User: The target is a phage protein from Clostridium botulinum.

Target sequence: MSMNADFQVILKKENDKGEIIDKPLTIVCQSKNPARMVDFHCECIGKNGQMLVGTFVEKAVEENLIVSPKNLIEQINESENVIELYAEIMKEVAEFSDNPKRYRLAKETSKLKDKEQSNK

Starting minibinder: QSLYDFLFNGDFTLEEAIKYLEEHRDEMPDKVFDYIKEYKEALKELEKTSDKEEKKRLKKLAKYFYAQVMKNAIVAAYIAYKENN

In silico complex, binder last:
């Protein structure tokens, strides 16, 4: 069964005045079948045994593990915090792909707590 | 040099990465070492195996377990780095 979840990252962008501002971006993920995920993981290991974080995120977009936004890689590379964005996105996608159900539940619980506090 | 900097930016072999993680055991979740154990077990089975198709399966399995080691280690190191910075 395919499941979706979302999370936010903060793009750091330079405005016309040279100021660094925060731009939230919502990223949507979709679960993949376990057999494909085995191959996916193997394909992200470089020849020297490194986990290639850039490859992980880029393949996730290419193969619809990340389904939105489609231009995510472009938006990351236009930002001031490229390295941090790759690391943060990999963290969220890795956690989602390992246990999509638990990830969705944790995000739903967090959203309910945030909504209750903001209604004060 | 933080564990995050080593894992994310370092130039290492598979053996060097595993040694480094074992030396920093108290900084990693148990599942990293569960995957290291599975990786080593797959390699031991690969050494005993002569069947061509079984060797191919075991090589893929070992690579998968190693990928899981590194993925989980990098994620854990990143979380710790963010909490301290």
């Amino acid at each position: 069964m395919s499941m979706n979840a979302d999370f936010q990252v903060i793009l750091k962008k330079e405005n016309d005045k040279g100021e660094i501002i925060d731009k939230p971006l919502t990223i949507v993920c979709q679960s993949k079948n376990p057999a494909r995920m085995v191959d996916f993981h193997c394909e992200c290991i470089g020849k020297n045994g490194q986990m290639l974080v850039g490859t992980f995120v880029e393949k996730a977009v290419e193969e619809n593990l990340i389904v939105s936004p489609k231009n995510l890689i472009e938006q990351i590379n236009e930002s001031e915090n490229v390295i941090e964005l790759y690391a943060e996105i990999m963290k969220e996608v890795a956690e989602f792909s390992d246990n999509p159900k638990r990830y969705r539940l944790a995000k739903e619980t967090s959203k309910l707590k945030d909504k209750e506090q903001s209604n004060k | 040099q933080s564990l995050y900097d080593f894992l994310f930016n370092g130039d290492f072999t598979l053996e060097e990465a595993i040694k480094y993680l074992e030396e920093h055991r108290d900084e990693m979740p148990d599942k990293v070492f569960d995957y290291i154990k599975e990786y080593k077990e797959a390699l031991k089975e690969l050494e005993k195996t002569s069947d061509k198709e079984e060797k191919k399966r075991l090589k893929k399995l070992a690579k998968y377990f190693y990928a899981q080691v590194m993925k989980n280690a990098i994620v854990a190191a990143y979380i710790a780095y963010k909490e301290n910075n």

Expert: Every structure and effect on binding here is predicted by a model rather than measured.

User: What do F8H and T13V do to the binder?

Expert: Together they are predicted to diminish binding sharply. Binder Phe8 originally rests against target Val53 and Ile83, while Thr13 grazes target Asn48. Polar histidine may suit that hydrophobic patch poorly, but the design has no reliable placement and neither edit is isolated. The starting design remains the template.

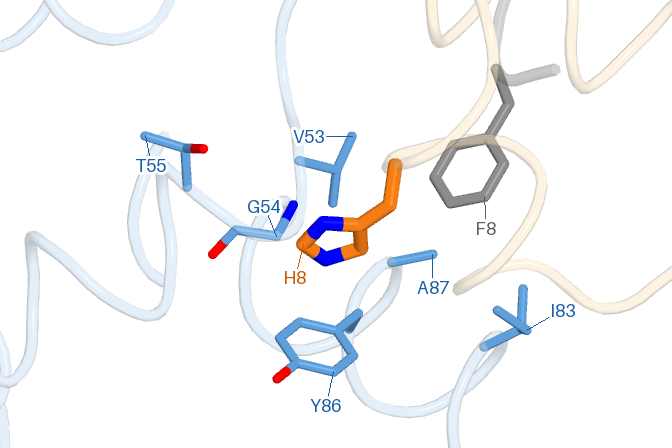
F8H is overlaid on the earlier pose near target Val53 and Ile83, with the old side chain gray, the new one orange and target residues blue. In every panel, a dashed line is a polar contact in that particular model; the text counts only contacts that most of the models share.

User: What about D11T, K60I and I79M?

Expert: This design is predicted to diminish binding. Binder Lys60 trades its salt bridge with target Asp39 for isoleucine's faint contact with Val38 and Cys42. Binder Thr11 only brushes the target, and Met79 meets target Lys91 as isoleucine did. The lost charge pair is a plausible cause, though packing also shifts elsewhere. The template stays.

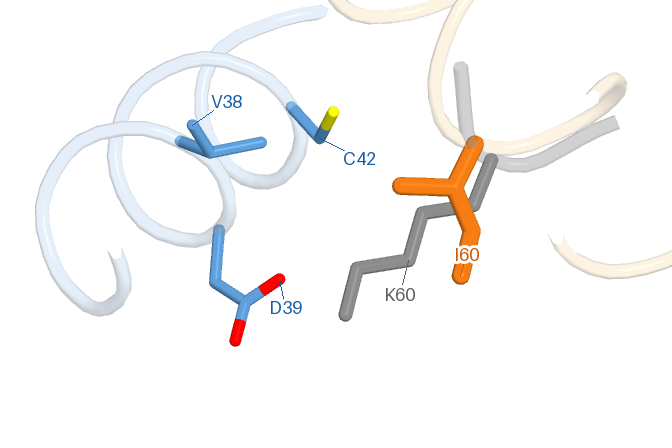
K60I is shown beside target Val38, Asp39 and Cys42.

User: And K60I with Y64M and A67L?

Expert: Predicted binding diminishes greatly, and the edits are dropped. All sit on the binder's fourth helix, where Lys60 pairs with target Asp39, Tyr64 covers target Val38 and His41, and Ala67 nestles against target His41 and Ile45. Leucine may crowd the alanine's space, but there is no dependable pose to check.

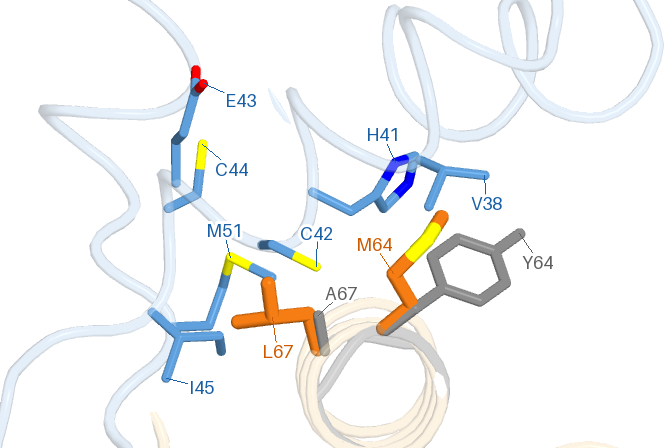
A67L and Y64M are overlaid on the earlier pose near target Val38, His41 and Ile45.

User: How does Y66M fare?

Expert: It is predicted to boost binding, and this design becomes the template. Binder Tyr66 lies against target Ile45 and Gly49 and hydrogen bonds to the Gly49 backbone, whereas methionine only skims Gly49. Further along the helix, binder Ile74 gains contact with target Met90. The helix may settle better without the ring, although the local contacts alone do not explain the gain.

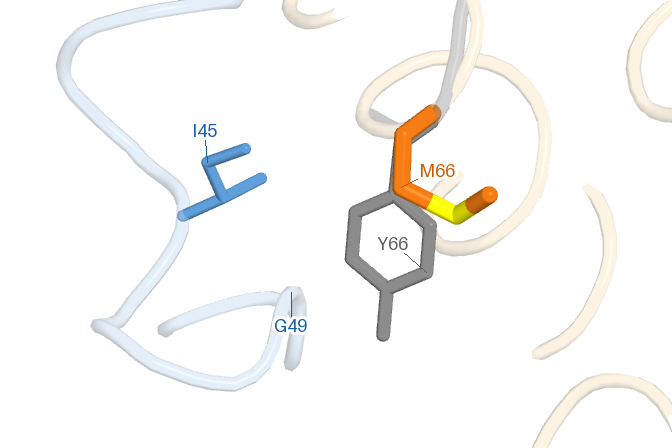
Y66M is shown with target Ile45 and Gly49.

User: What happens with T13Y, K31R and K71T?

Expert: They are predicted to diminish binding severely, leaving no trustworthy pose. Binder Thr13 and Lys31 hardly reach the target, but Lys71 hydrogen bonds to target His41, lies against Met51, Met90 and Ala94, and forms a salt bridge with Asp98. Threonine lacks that reach and charge, making K71T the likeliest culprit. None is kept.

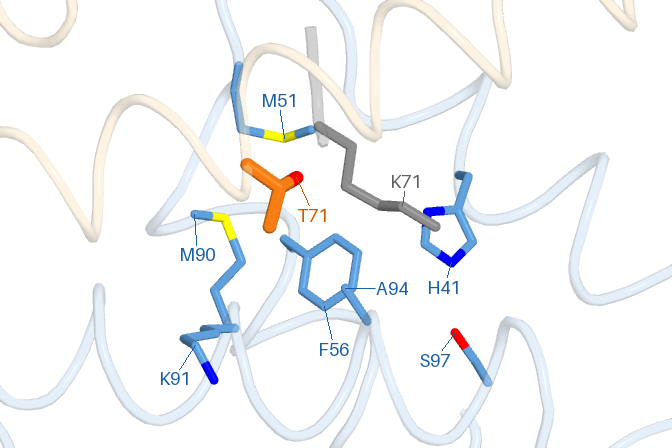
K71T is shown among target His41, Met51, Met90 and Ala94.

User: What of Y4F, F12H and Y78F?

Expert: The combination is predicted to diminish binding and is set aside. Binder Phe4 gains packing against target Ile83 and Ala87. However, His12 in the binder's loop loses phenylalanine's packing against target Gln50 and its backbone hydrogen bond to Asn48, while binder Phe78 cannot hydrogen bond to target Glu88. Either position could account for the decline.

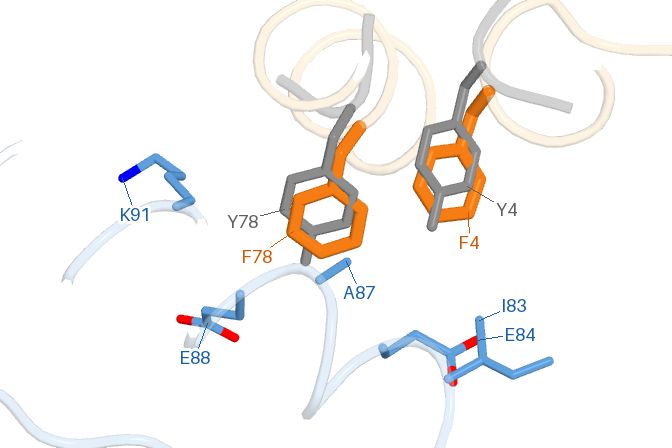
Y78F and Y4F appear beside target Ile83, Ala87, Glu88 and Lys91.

User: And Y4A alone?

Expert: A large drop in binding is predicted, so the template keeps Tyr4. This first-helix residue only brushes target Ala87, and alanine makes no lasting contact. Binder Tyr78 also shifts its packing from target Lys91 to Glu84. These small changes hardly explain the effect; perhaps the ring supports the binder's own helices.

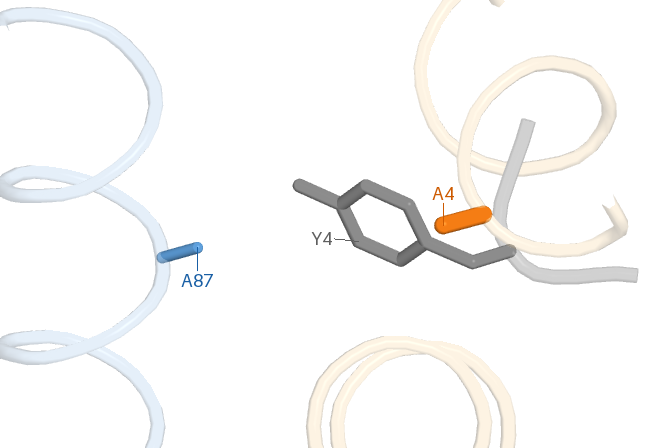
Y4A is shown near target Ala87.

User: What does Q68E do?

Expert: It is predicted to diminish binding strongly and is not kept. Binder Gln68 sits at the edge of target His41 and Asp98. The glutamate design cannot be placed reliably, but repulsion between its negative charge and Asp98 is a reasonable inference.

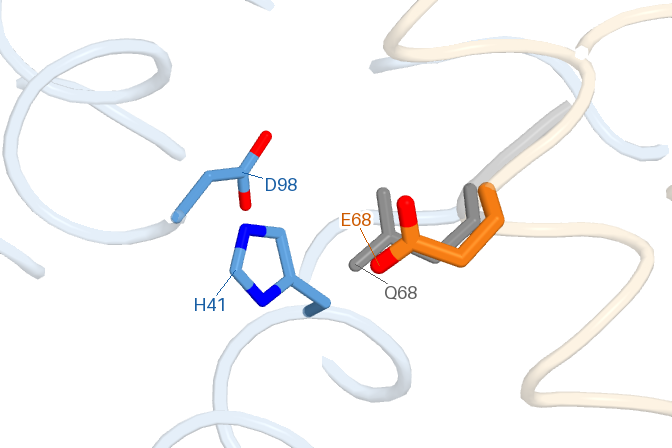
Q68E is shown with target His41 and Asp98.

User: How about F8M and M70Q?

Expert: These are predicted to boost binding, and both enter the template. Binder Met70 barely reaches the target loop from Gly49 to Met51. Glutamine packs against Gln50 and Met51 there and hydrogen bonds to the backbone of Gly49 and Met51. Binder Met8 keeps contact with target Val53 but loses Ile83. An amide suits exposed backbone, so Gln70 may drive the gain, though it is not tested alone.

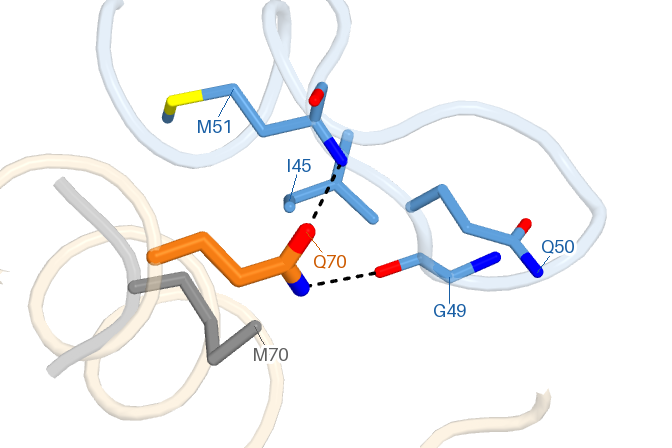
M70Q is shown beside target Gly49, Gln50 and Met51.

User: What comes of F12Y, L14A and V75I?

Expert: Binding gets a predicted boost, making this the new template. Binder Ala14 still touches target Gly49 and adds a backbone-to-backbone hydrogen bond with Asn48, perhaps because a smaller side chain lets the chains approach. Binder Tyr12 and Ile75 retain their predecessors' contacts with target Gln50 and Lys91, respectively. The credit cannot be divided among them.

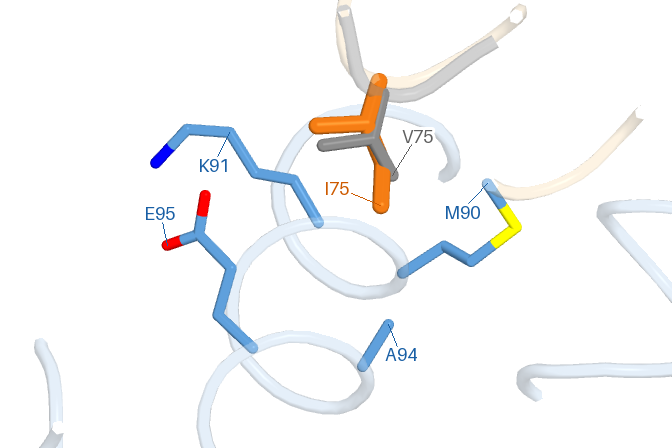
V75I is shown near target Met90, Lys91, Ala94 and Glu95.

User: What if M8F and I75V are applied?

Expert: Restoring these starting residues is predicted to diminish binding. Binder position 8 contacts target Val53 and Ala87 either way, and position 75 still meets target Lys91, so the contacts offer no explanation. The result suggests that at least one of Met8 and Ile75 helps, and the template retains both.

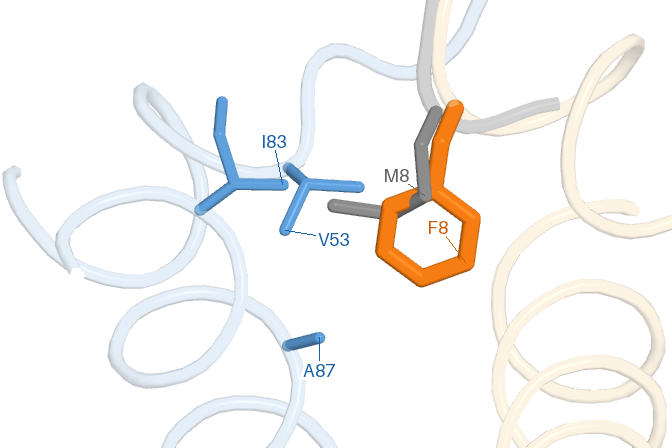
M8F is shown with target Val53, Ile83 and Ala87.

User: And Y4L, Q70R and Y81I?

Expert: Modelled binding diminishes steeply, so the template is unchanged. Binder Arg70 bonds to the backbone of target Asn48 in place of Gly49 and Met51, and binder Ala14 loses its own bond to Asn48. Binder Ile81 gives up tyrosine's contact with target Glu84, while Leu4 packs against target Ala87. The longer arginine may disturb the fit along the loop, though losing either ring could also matter.

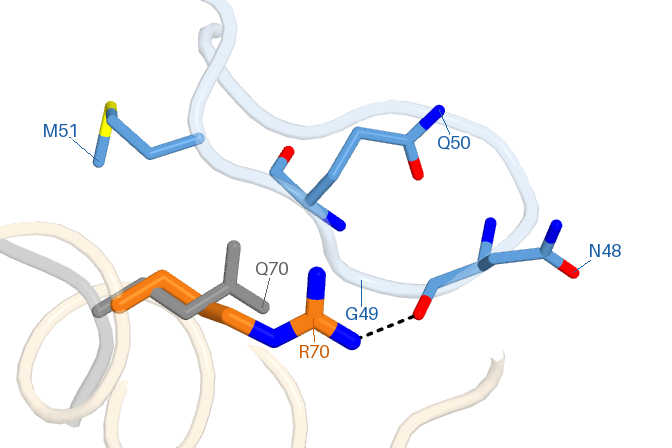
Q70R is shown along target Asn48, Gly49, Gln50 and Met51.

User: What do Y12E and A67R give?

Expert: They are predicted to diminish binding drastically, with no credible pose, and are discarded. In the template, binder Tyr12 leans on target Gln50, and Ala67 fits against target His41 and Ile45. Both designs that enlarge position 67 fare badly, which suggests tight space, but each carries other edits.

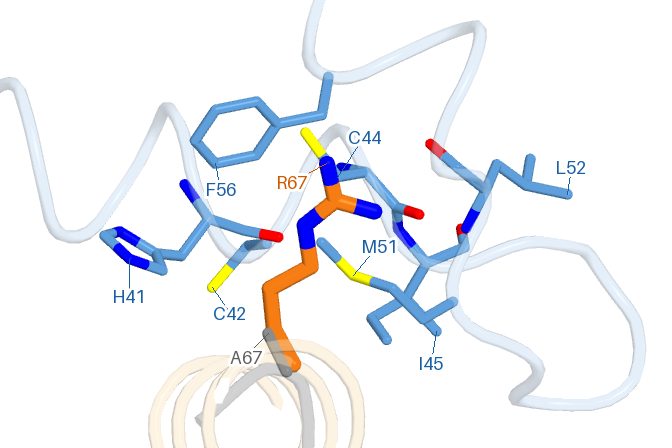
A67R is overlaid on the earlier pose near target His41, Ile45 and Met51.

User: What about Y78F by itself?

Expert: Predicted binding is essentially unchanged, and Tyr78 stays in the template. Phenylalanine loses the hydrogen bond to target Glu88 but preserves the packing against Ala87, Glu88 and Lys91. The hydroxyl therefore seems dispensable, hinting that the earlier decline with Y4F and F12H came from those edits, albeit on another template.

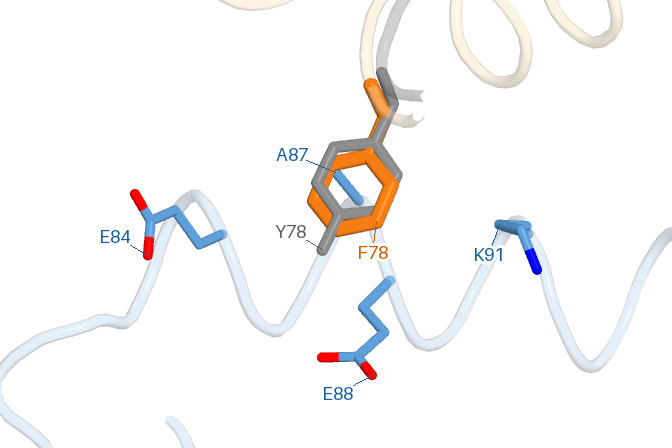
Y78F is shown beside target Ala87, Glu88 and Lys91.

User: And Y4K with Y78N?

Expert: This pair is predicted to diminish binding heavily and is not carried forward. Binder Asn78 merely grazes target Ala87, where tyrosine also covered Glu88 and Lys91. Binder Lys4 loses the light contacts with target Ile83, Glu84 and Ala87. Ring packing at 78 probably matters, but Y4A suggests that position 4 could explain much of the loss.

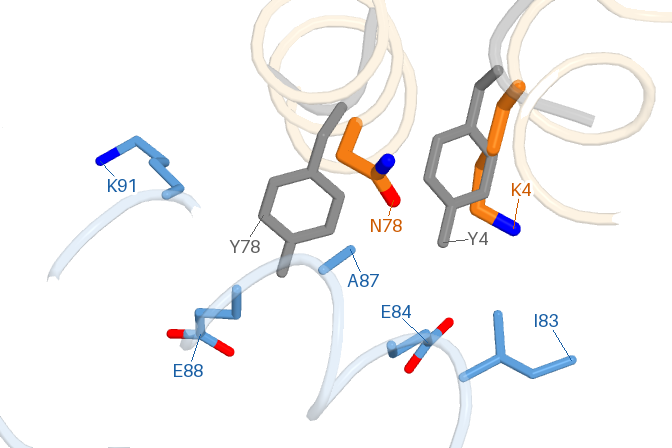
Y78N and Y4K appear near target Ile83, Ala87, Glu88 and Lys91.

User: How do Y12K and T13H turn out?

Expert: Binding is expected to diminish sharply, so neither is adopted. Binder His13 presses closer to target Asn48 than threonine did, but Lys12 retains little of tyrosine's contact with target Gln50. Binder Met8, Lys71 and Ile74 also lose some packing. An aromatic ring at 12 may help seat the wider interface.

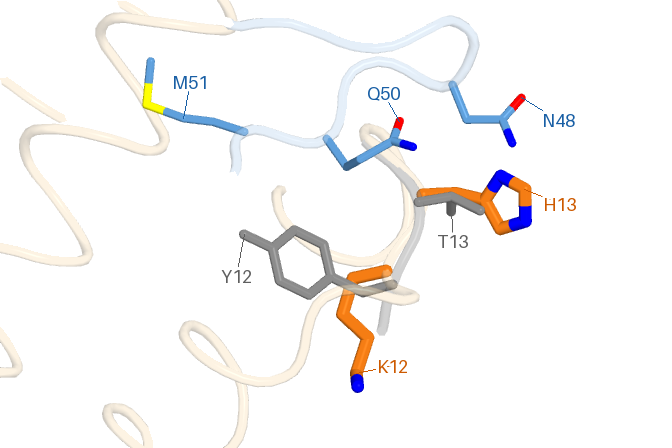
Y12K and T13H are shown with target Asn48, Gln50 and Met51.

User: What about Y64V and K82Y?

Expert: The prediction is greatly diminished binding, and the template stands. Binder Tyr64 spans target Val38 and His41, whereas Lys82 scarcely reaches target Glu88. Valine is shorter and less favorable in a helix, so Y64V is the stronger suspect, though no reliable pose supports this.

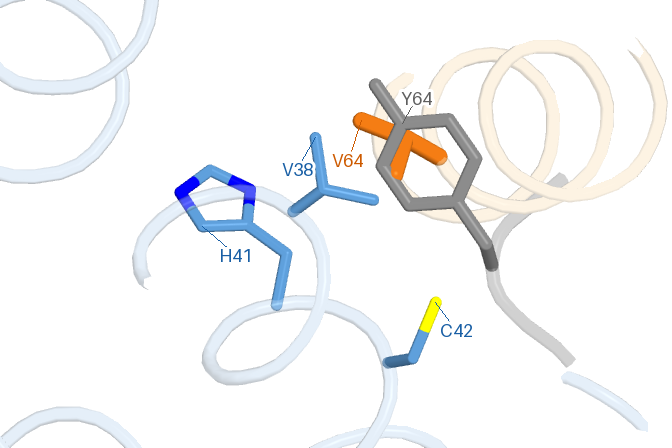
Y64V is shown near target Val38, His41 and Cys42.

User: And G10E, K40R and N72H?

Expert: They are predicted to boost binding, and all join the template. Binder Gly10 only skims target Gln50, while glutamate lies against target Leu52 and hydrogen bonds to the Val53 backbone. Binder His72 gains a faint contact with target Asp98, and position 40 has no steady contact before or after. The added grip on the target's backbone is the likeliest reason, though G10E is not isolated.

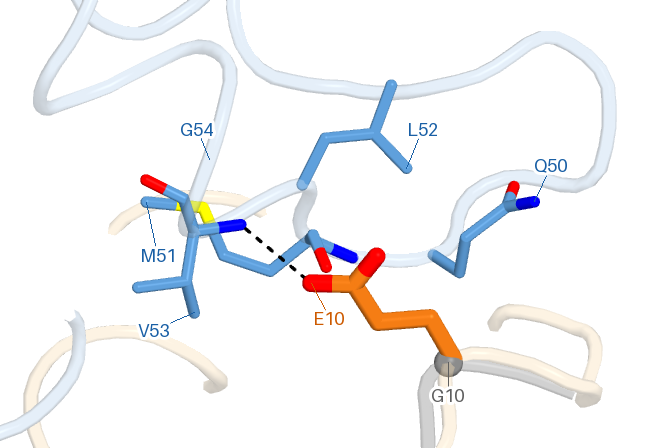
G10E is shown beside target Gln50, Leu52 and Val53.

User: Which design is best overall?

Expert: That one, with predicted binding far above the start. It carries F8M, G10E, F12Y, L14A, K40R, Y66M, M70Q, N72H and V75I.

Final sequence: QSLYDFLMNEDYTAEEAIKYLEEHRDEMPDKVFDYIKEYREALKELEKTSDKEEKKRLKKLAKYFMAQVQKHAIIAAYIAYKENN

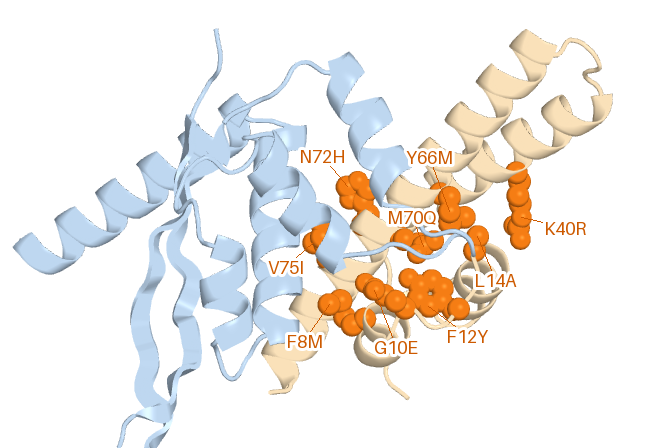
The whole final complex shows the target in pale blue and the binder in pale orange, with side chains that differ from the start as orange spheres.

User: What does this target want from a binder?

Expert: The predictions favor hydrogen bonds to the target's backbone from Asn48 to Val53, supplied by the side chains of binder Gln70, Glu10 and Tyr12 and the backbone of a small Ala14. Nearby, hydrophobic binder Met8 covers target Val53, Ile83 and Ala87.

Along the binder's fourth helix, they favor lysines at 60 and 71 opposite target Asp39 and Asp98, aromatic rings at 64 and 78, a small residue at 67, methionine over tyrosine at 66, and isoleucines at 74 and 75 against target Met90 and Lys91. Many of these preferences rest on contacts or combined edits.

Single edits argue against a negative charge at binder position 68 and against trimming Tyr4 to alanine. Less directly, the predictions discourage bulk at 67, arginine at 70, a short residue at 71 and charged residues at 12.